Scientist: The target is a GTP-dependent dephospho-CoA kinase from the TACK group of archaea, possibly just one domain of it.

Its sequence is: MKALRLPERLRPVLQRPLGRLLKGGLDEIYGSIRLLVEWHRPPRFVTVGDVVTRDAVEQGLKLDLALIDLKTKRTEKEEVPRWAFKRSVRAWNPPGLITAEACGLVASCLKEGGSVLIEVEGEEDLLTIPCVLHAPKGSVILYGQPNEGVVVLVVDEGVRAFFKSLLESFEEVRVK

The starting design, a 63-residue minibinder, is: MTEREKEIIFNLDMTSYRKGLFQEALDILREGGNPEDKALMENLEEQIKIAEKRYASLMRQLN

Here is the predicted structure of the unmutated complex.
Amino acid sequence: MKALRLPERLRPVLQRPLGRLLKGGLDEIYGSIRLLVEWHRPPRFVTVGDVVTRDAVEQGLKLDLALIDLKTKRTEKEEVPRWAFKRSVRAWNPPGLITAEACGLVASCLKEGGSVLIEVEGEEDLLTIPCVLHAPKGSVILYGQPNEGVVVLVVDEGVRAFFKSLLESFEEVRVK
Amino acid sequence: MTEREKEIIFNLDMTSYRKGLFQEALDILREGGNPEDKALMENLEEQIKIAEKRYASLMRQLN
């Protein structure tokens, strides 16, 4: 299977928040996000990560797509509420990679819409990049910044151009 | 404050934050000095200029 590998020299760029970092309590963060949704009316509303997905659902937000890590076991407190999604699918995405399978699945789910949970075998973090590239302009993507808060990424032509150029710097590989 | 003014102020904030993100990324890549990153750095330079023009345009709409 074809995949794109993150070059180590680019890791510092990706370790920074790639959108607006919201800090504070959940009510403050999700209060701001609800206002953003009201003003922008995003064509797609996406979450990447277990915690942000659970929190967004519990705060009453409707998600078009969520990407979470497929784990053998979680505590019930960490469970993502699957009832919030109309269907779920699995994708394989090893650490440090964007597989052609995972990228294609993100693209098709964003095109169709409908409320989809992608359970990723491996790591979902880099799949934020295909989310930005394939989501319609005006879409909103949320992901967690470890120990800091929630990153809000509004898709526009500028961020898509940057993410496209960034992905073109990844190394093409084949993985099993 | 009107709903239009609130939206313009929100877009000013997002544009300013976006410019800062692109500048930080550019600074990181410049310190690395890798010739393979030239196209990425040129893209970032262009996006920063676009963000500056958008910010000025939004400020004009507010006044």
């Amino acid at each position: 299977m074809k995949a794109l590998r993150l070059p180590e020299r680019l890791r510092p760029v990706l370790q920074r928040p790639l959108g607006r970092l919201l800090k504070g309590g959940l009510d403050e963060i999700y209060g701001s996000i609800r206002l953003l949704v009201e003003w922008h009316r995003p064509p797609r509303f996406v979450t990447v990560g277990d915690v942000v997905t659970r929190d967004a659902v519990e705060q009453g937000l409707k998600l078009d797509l969520a990407l979470i890590d497929l784990k053998t076991k979680r505590t019930e407190k960490e469970e993502v509420p699957r009832w919030a999604f109309k269907r779920s699918v699995r994708a394989w995405n090893p650490p440090g990679l964007i597989t052609a399978e995972a990228c294609g699945l993100v693209a098709s789910c964003l095109k169709e819409g409908g409320s989809v949970l992608i359970e990723v075998e491996g790591e979902e973090d880099l799949l934020t990049i295909p989310c930005v590239l394939h989501a319609p302009k005006g879409s909103v993507i949320l992901y967690g910044q470890p120990n800091e808060g929630v990153v809000v990424l509004v898709v526009d032509e500028g961020v898509r151009a940057f993410f496209k150029s960034l992905l073109e710097s990844f190394e093409e590989v084949r993985v099993k | 404050m009107t709903e239009r003014e609130k939206e313009i102020i929100f877009n000013l904030d997002m544009t300013s934050y976006r410019k800062g993100l692109f500048q930080e990324a550019l600074d990181i890549l410049r310190e690395g000095g890798n010739p393979e990153d030239k196209a990425l750095m040129e893209n970032l330079e262009e996006q920063i200029k676009i963000a500056e023009k958008r910010y000025a345009s939004l400020m004009r709409q507010l006044n």

Where does the binder sit?

Colleague: All the structures and binding effects here are computed, and none is measured. The binder lays two helices across the target. The first runs from the target's W39 and H40, past R20 and V154, to P12 and V13. The second lies along the target helix bearing F162, S165 and L166, with acidic residues near the target's R9.

Scientist: Let's call the best design so far the reference and build each mutant on it. What does M41I do?

Colleague: It scores level with the reference. Neither methionine nor isoleucine at this second-helix position keeps in contact with the target, and M41 stays.

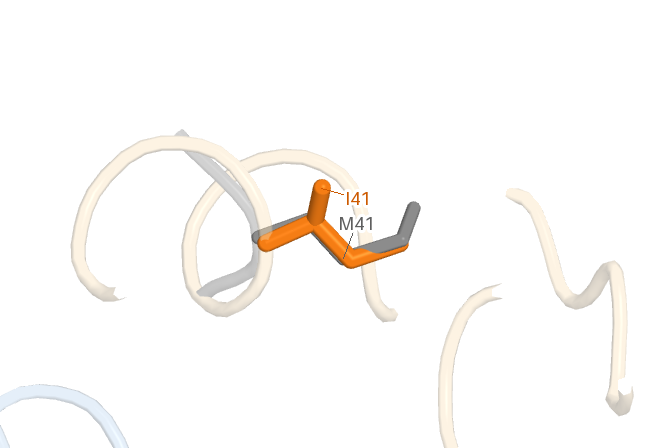
M41I is shown with the old side chain gray and the new one orange; target residues, blue in close-ups, are too distant to appear here. The close-ups each come from a single predicted structure, whose polar contacts are dashed; the text follows the consensus of the predictions, so the two can differ.

Scientist: What about N43V?

Colleague: The modelled interface improves. On the second helix, asparagine rests against the target's S165, while valine touches A161 as well. A small nonpolar side chain probably suits the alanine's methyl group better than a polar amide does. This mutant becomes the reference.

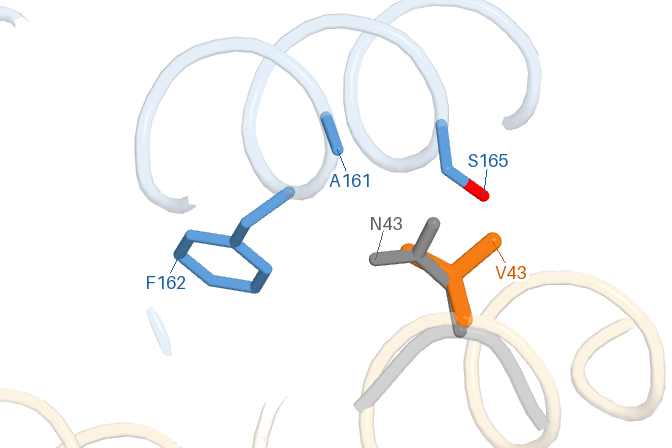
N43V is shown with the target's A161, F162 and S165.

Scientist: And L44F, next door?

Colleague: Predicted binding is much weaker. Leucine lies against the target's F162, and phenylalanine also reaches L166, but contacts shift elsewhere. The binder's R18 and L21 pick up the target's G158 and F162, respectively. Meanwhile R18 loses its hydrogen bond to the target's V154 backbone, and the binder's L29 and L40 part from the target's V13 and F162. The ring seems too bulky to fit without disturbing its neighbours, so L44 stays.

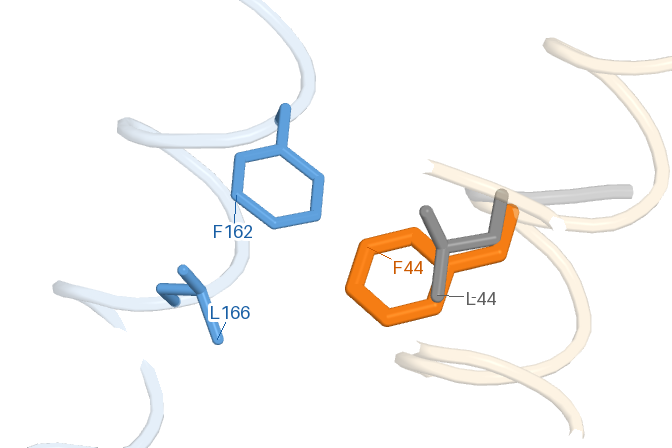
L44F appears beside the target's F162 and L166.

Scientist: How does E3F fare?

Colleague: It scores about the same as the reference. Glutamate, near the start of the first helix, only grazes the target's W39, whereas phenylalanine settles against it. That aromatic contact at the edge of the site brings no evident benefit, and E3 is retained.

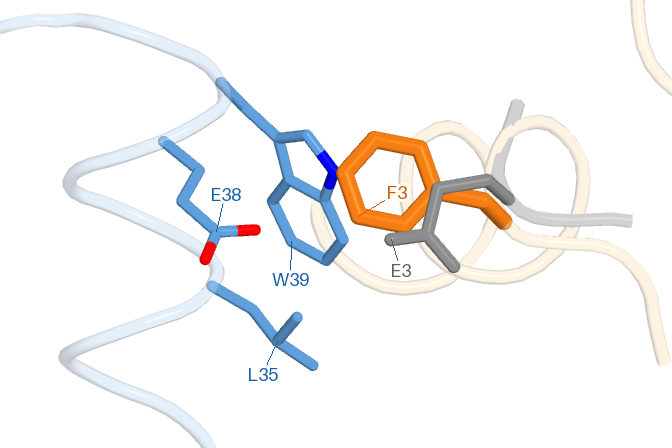
E3F is shown near the target's L35, E38 and W39, with the old binder laid onto the new pose.

Scientist: What happens with I28L?

Colleague: Predicted binding is essentially unchanged. Late in the first helix, either isomer covers the target's P12 and V13. This nonpolar patch seems indifferent to where the side chain branches. The reference keeps I28.

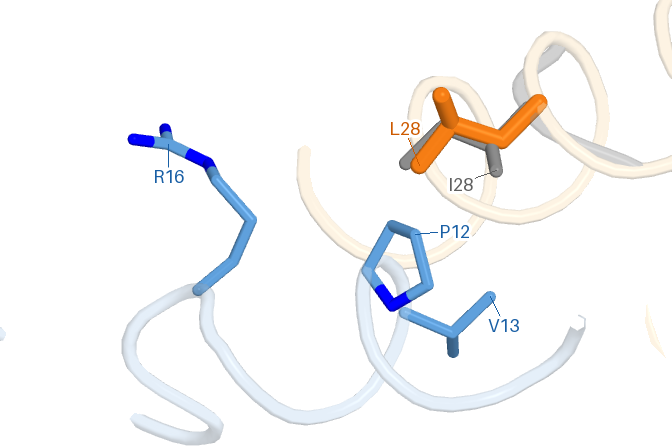
I28L is drawn with the target's P12, V13 and R16.

Scientist: And Y17L?

Colleague: This mutant scores above the reference. Tyrosine, midway along the first helix, lies against the target's G19 and R20 and hydrogen-bonds to the G19 backbone. Leucine touches both without that bond, and farther off the binder's E3 gains a hydrogen bond to the target's W39. A smaller side chain may let the helix seat more comfortably. Y17L is carried forward.

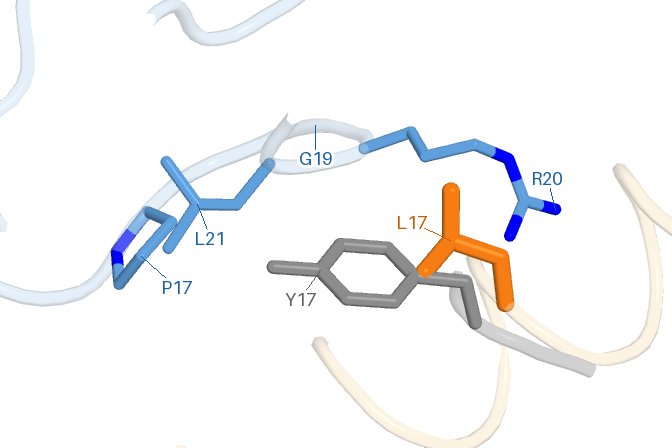
Y17L appears with the target's P17, G19, R20 and L21.

Scientist: What does L21M do?

Colleague: It is predicted to be harmless, with no real gain. On the first helix, leucine meets the target's L18 and G19, while methionine holds only L18. Keeping that nonpolar contact may be enough. The binder's L21 stays.

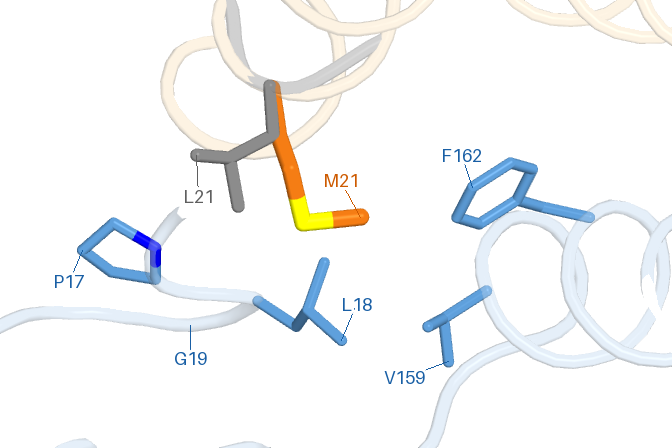
L21M is shown among the target's P17, L18, G19, V159 and F162.

Scientist: How about R60K?

Colleague: The modelled interface is much as before. This position near the end of the second helix has no lasting contact with the target as arginine or lysine, and the charge is conserved. The change is not kept.

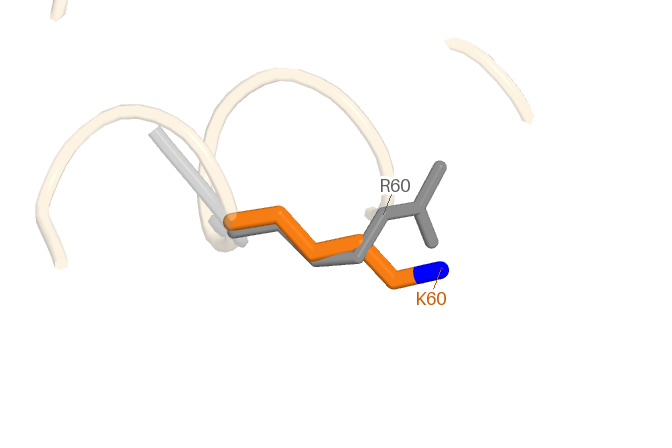
R60K is shown with no target residue near enough to draw.

Scientist: What comes of L44I?

Colleague: It scores on a par with the reference. Isoleucine leans on the target's F162 just as leucine does. Set beside phenylalanine, this suggests the position accepts an aliphatic side chain of leucine's size. L44 remains.

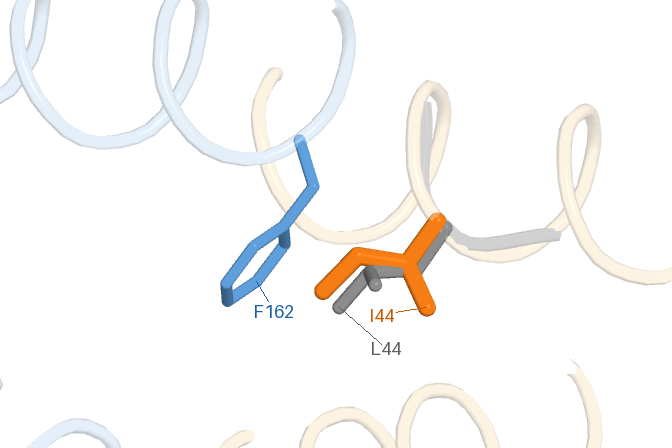
L44I is drawn beside the target's F162.

Scientist: And A39N?

Colleague: Predicted binding hardly moves. Alanine and asparagine both just brush the target's S165 from the second helix, so the amide apparently finds no useful partner. The reference keeps A39.

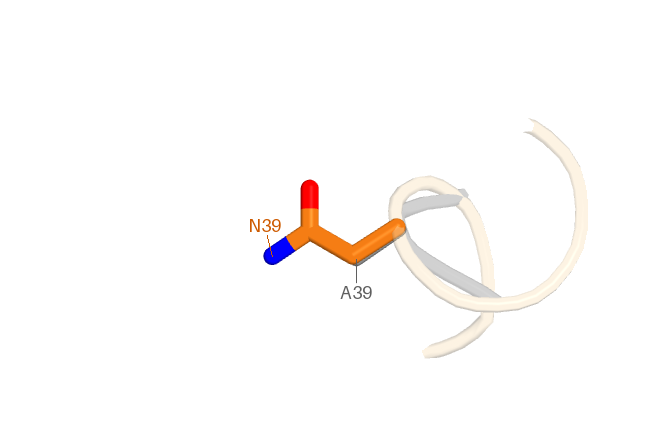
A39N appears with no target residue close enough to be included.

Scientist: What about L21K?

Colleague: The change is predicted to be neutral. Where leucine touches the target's L18 and G19, lysine touches L18 and P17 and hydrogen-bonds to the P17 backbone. Its hydrocarbon stem probably stands in for leucine while its charged tip finds a partner. With no net advantage, it is left out.

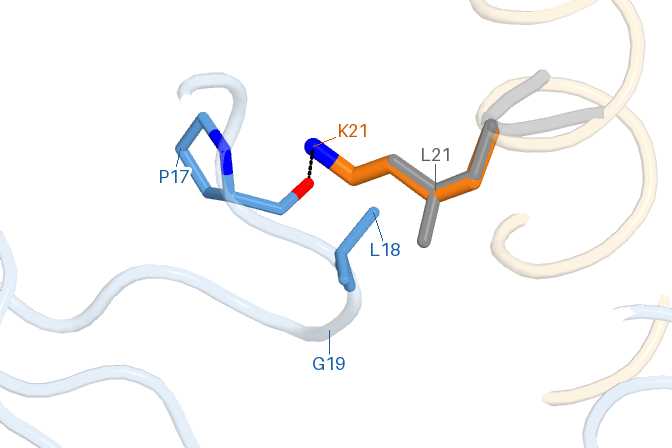
L21K is shown with the target's P17, L18 and G19.

Scientist: How does M14L compare?

Colleague: It roughly ties with the reference. Both side chains reach from the first helix to the target's V154, and in the mutant the binder's F10 meets that valine too. Either medium-sized nonpolar residue seems adequate, and M14 stays.

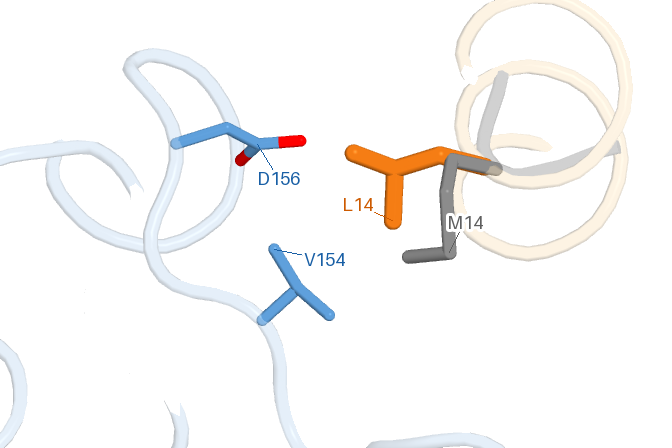
M14L appears beside the target's V154 and D156.

Scientist: What does F22W do?

Colleague: The modelled interface deteriorates. From the first helix, phenylalanine nestles against the target's G158, V159 and F162. Tryptophan loses G158, and the binder's E3, L17 and A25 lose their respective links to the target's W39, G19 and F162. The larger ring may nudge the whole helix out of place. F22 is retained.

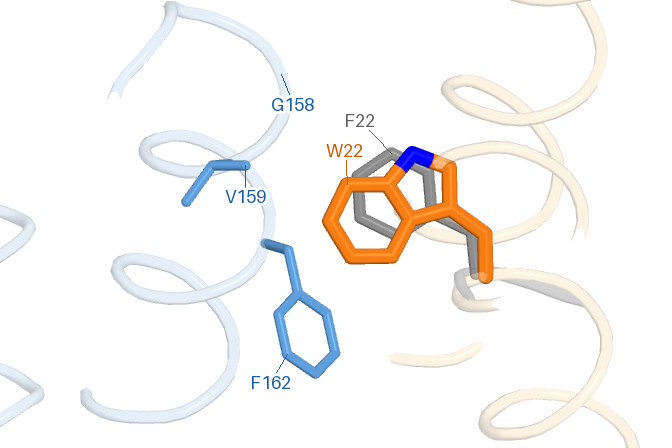
F22W is drawn with the target's G158, V159 and F162.

Scientist: And L40K?

Colleague: It scores far below the reference. Leucine, on the second helix, fits against the target's F162, S165 and L166. Lysine trades F162 for the target's L10 and hydrogen-bonds to S169, but brings its positive charge close to the target's R9. Among other shifts, the binder's F22 comes off the target's F162, and the binder's D37 no longer rests against that arginine. Charge repulsion and poorer nonpolar packing probably outweigh the new bond. L40 stays.

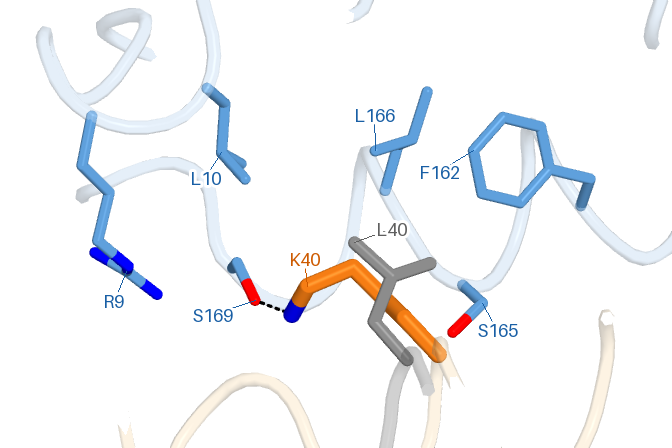
L40K is shown among the target's R9, L10, F162, S165, L166 and S169.

Scientist: What happens with F22Q?

Colleague: Predicted binding is weaker. Glutamine hydrogen-bonds to the target's G158 backbone but gives up the ring's packing against G158, V159 and F162. The binder's R18 gains contact with the target's G158 while losing its bond to V154, and the binder's L17 leaves the target's G19. A polar bond seems a poor exchange for covering this nonpolar surface, so F22 remains.

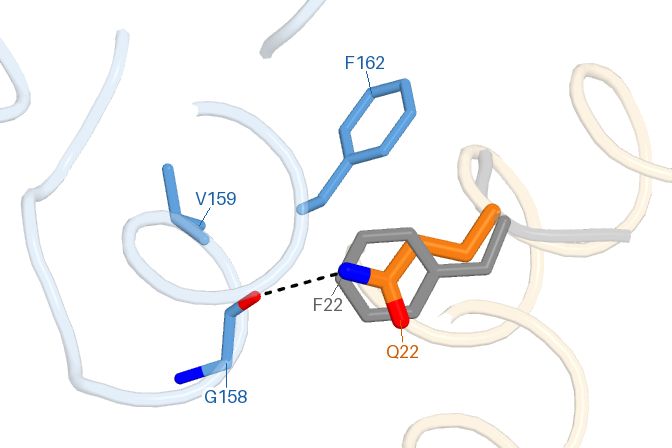
F22Q appears with the target's G158, V159 and F162.

Scientist: How about L44K?

Colleague: It is predicted to be very harmful. Leucine sits against the target's F162, but the lysine mutant cannot be placed reliably, so there are no new contacts to interpret. The cost of burying a charge beside that ring is a plausible cause. The reference keeps L44.

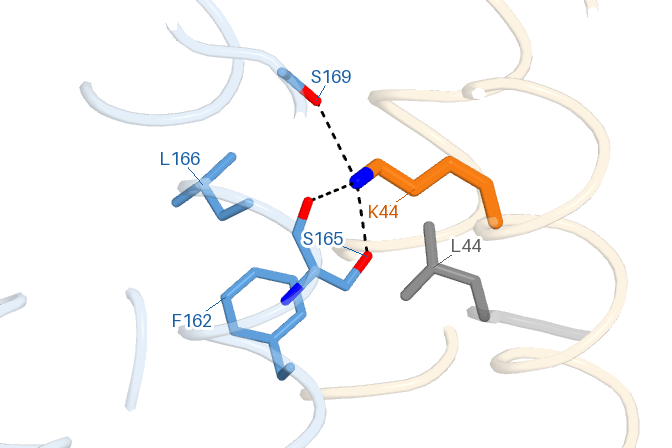
L44K is drawn with the target's F162, S165, L166 and S169.

Scientist: What comes of R18N?

Colleague: Predicted binding is stronger. Arginine, on the first helix, forms a salt bridge with the target's D156, hydrogen-bonds to the V154 backbone and touches V159. Asparagine simply hydrogen-bonds to D156, while the binder's F10 and E36 gain packing against the target's V154 and R9, respectively. The contacts don't fully explain the result, though a short side chain may be easier to accommodate and hold still. This mutant becomes the reference.

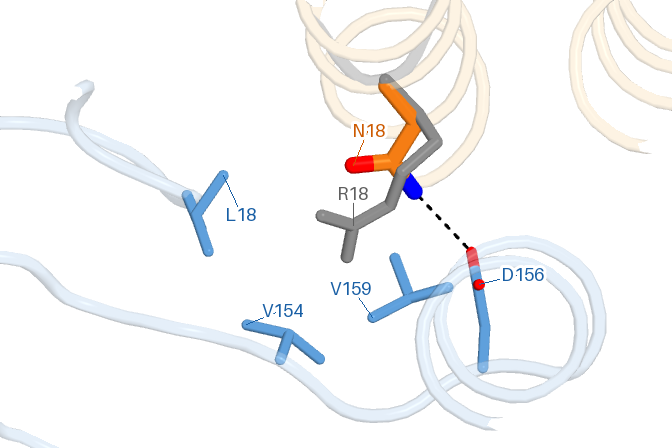
R18N is shown with the target's L18, V154, D156 and V159.

Scientist: And L17D?

Colleague: It scores about even with the reference. Leucine's packing against the target's R20 gives way to a salt bridge with it. The binder's L21 gains the target's F162, while the binder's F10 loses the target's V154. Arginine offers both a hydrocarbon stem and a charged tip, which may be why either partner serves. L17 stays.

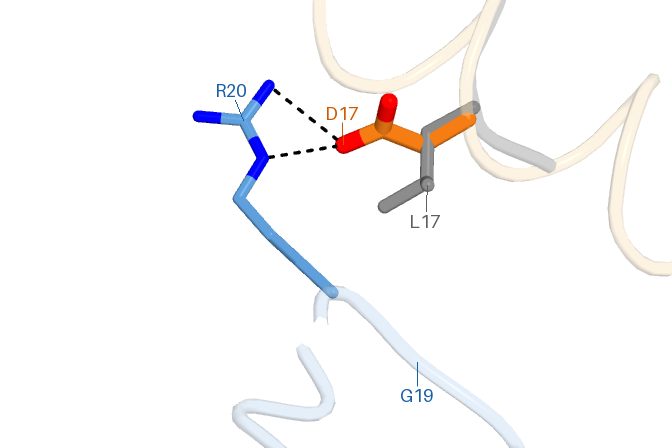
L17D appears beside the target's G19 and R20.

Scientist: What does F10Y do?

Colleague: Predicted binding stays much the same. Early in the first helix, either ring lies against the target's L36, W39 and H40. Tyrosine loses the target's V154, and the binder's E3 and E7 let go of the target's W39, suggesting that those contacts contribute little. F10 is kept.

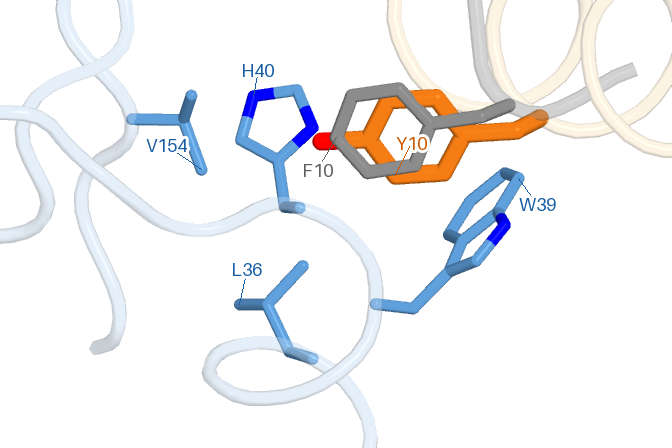
F10Y is drawn with the target's L36, W39, H40 and V154.

Scientist: Which design is best overall?

Colleague: The one combining Y17L, R18N and N43V. It scores far above the start, and its interface is predicted with confidence.

Its sequence is: MTEREKEIIFNLDMTSLNKGLFQEALDILREGGNPEDKALMEVLEEQIKIAEKRYASLMRQLN

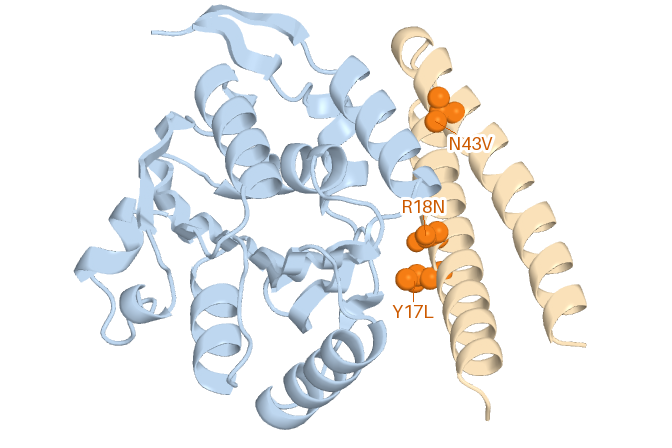
The whole final complex is shown with the target pale blue, the binder pale orange and the side chains changed by Y17L, R18N and N43V as orange spheres.

Scientist: So what does this target want from a binder?

Colleague: The predictions favor a closely fitted nonpolar cluster around the target's F162, made of binder positions 22, 40 and 44. That means phenylalanine at 22, leucine at 40, and leucine or isoleucine at 44. Nearby, they favor valine at 43 against the target's A161 and S165, asparagine at 18 facing the target's D156, and something smaller than tyrosine at 17, where leucine or aspartate can engage the target's R20.

Farther out, the modelled interface is more tolerant, accepting either tested ring at binder position 10, similar nonpolar residues at 14 and 28, and even lysine at 21. The binder's D13 and E24 pair with the target's R20 and R16, and the binder's E36 and D37 with the target's R9, though no mutant tests their importance.

The predictions argue against lysine at 40 or 44, extra bulk at 22 or 44, and a polar replacement for the ring at 22. In that cluster, a new hydrogen bond does not appear to make up for lost nonpolar fit.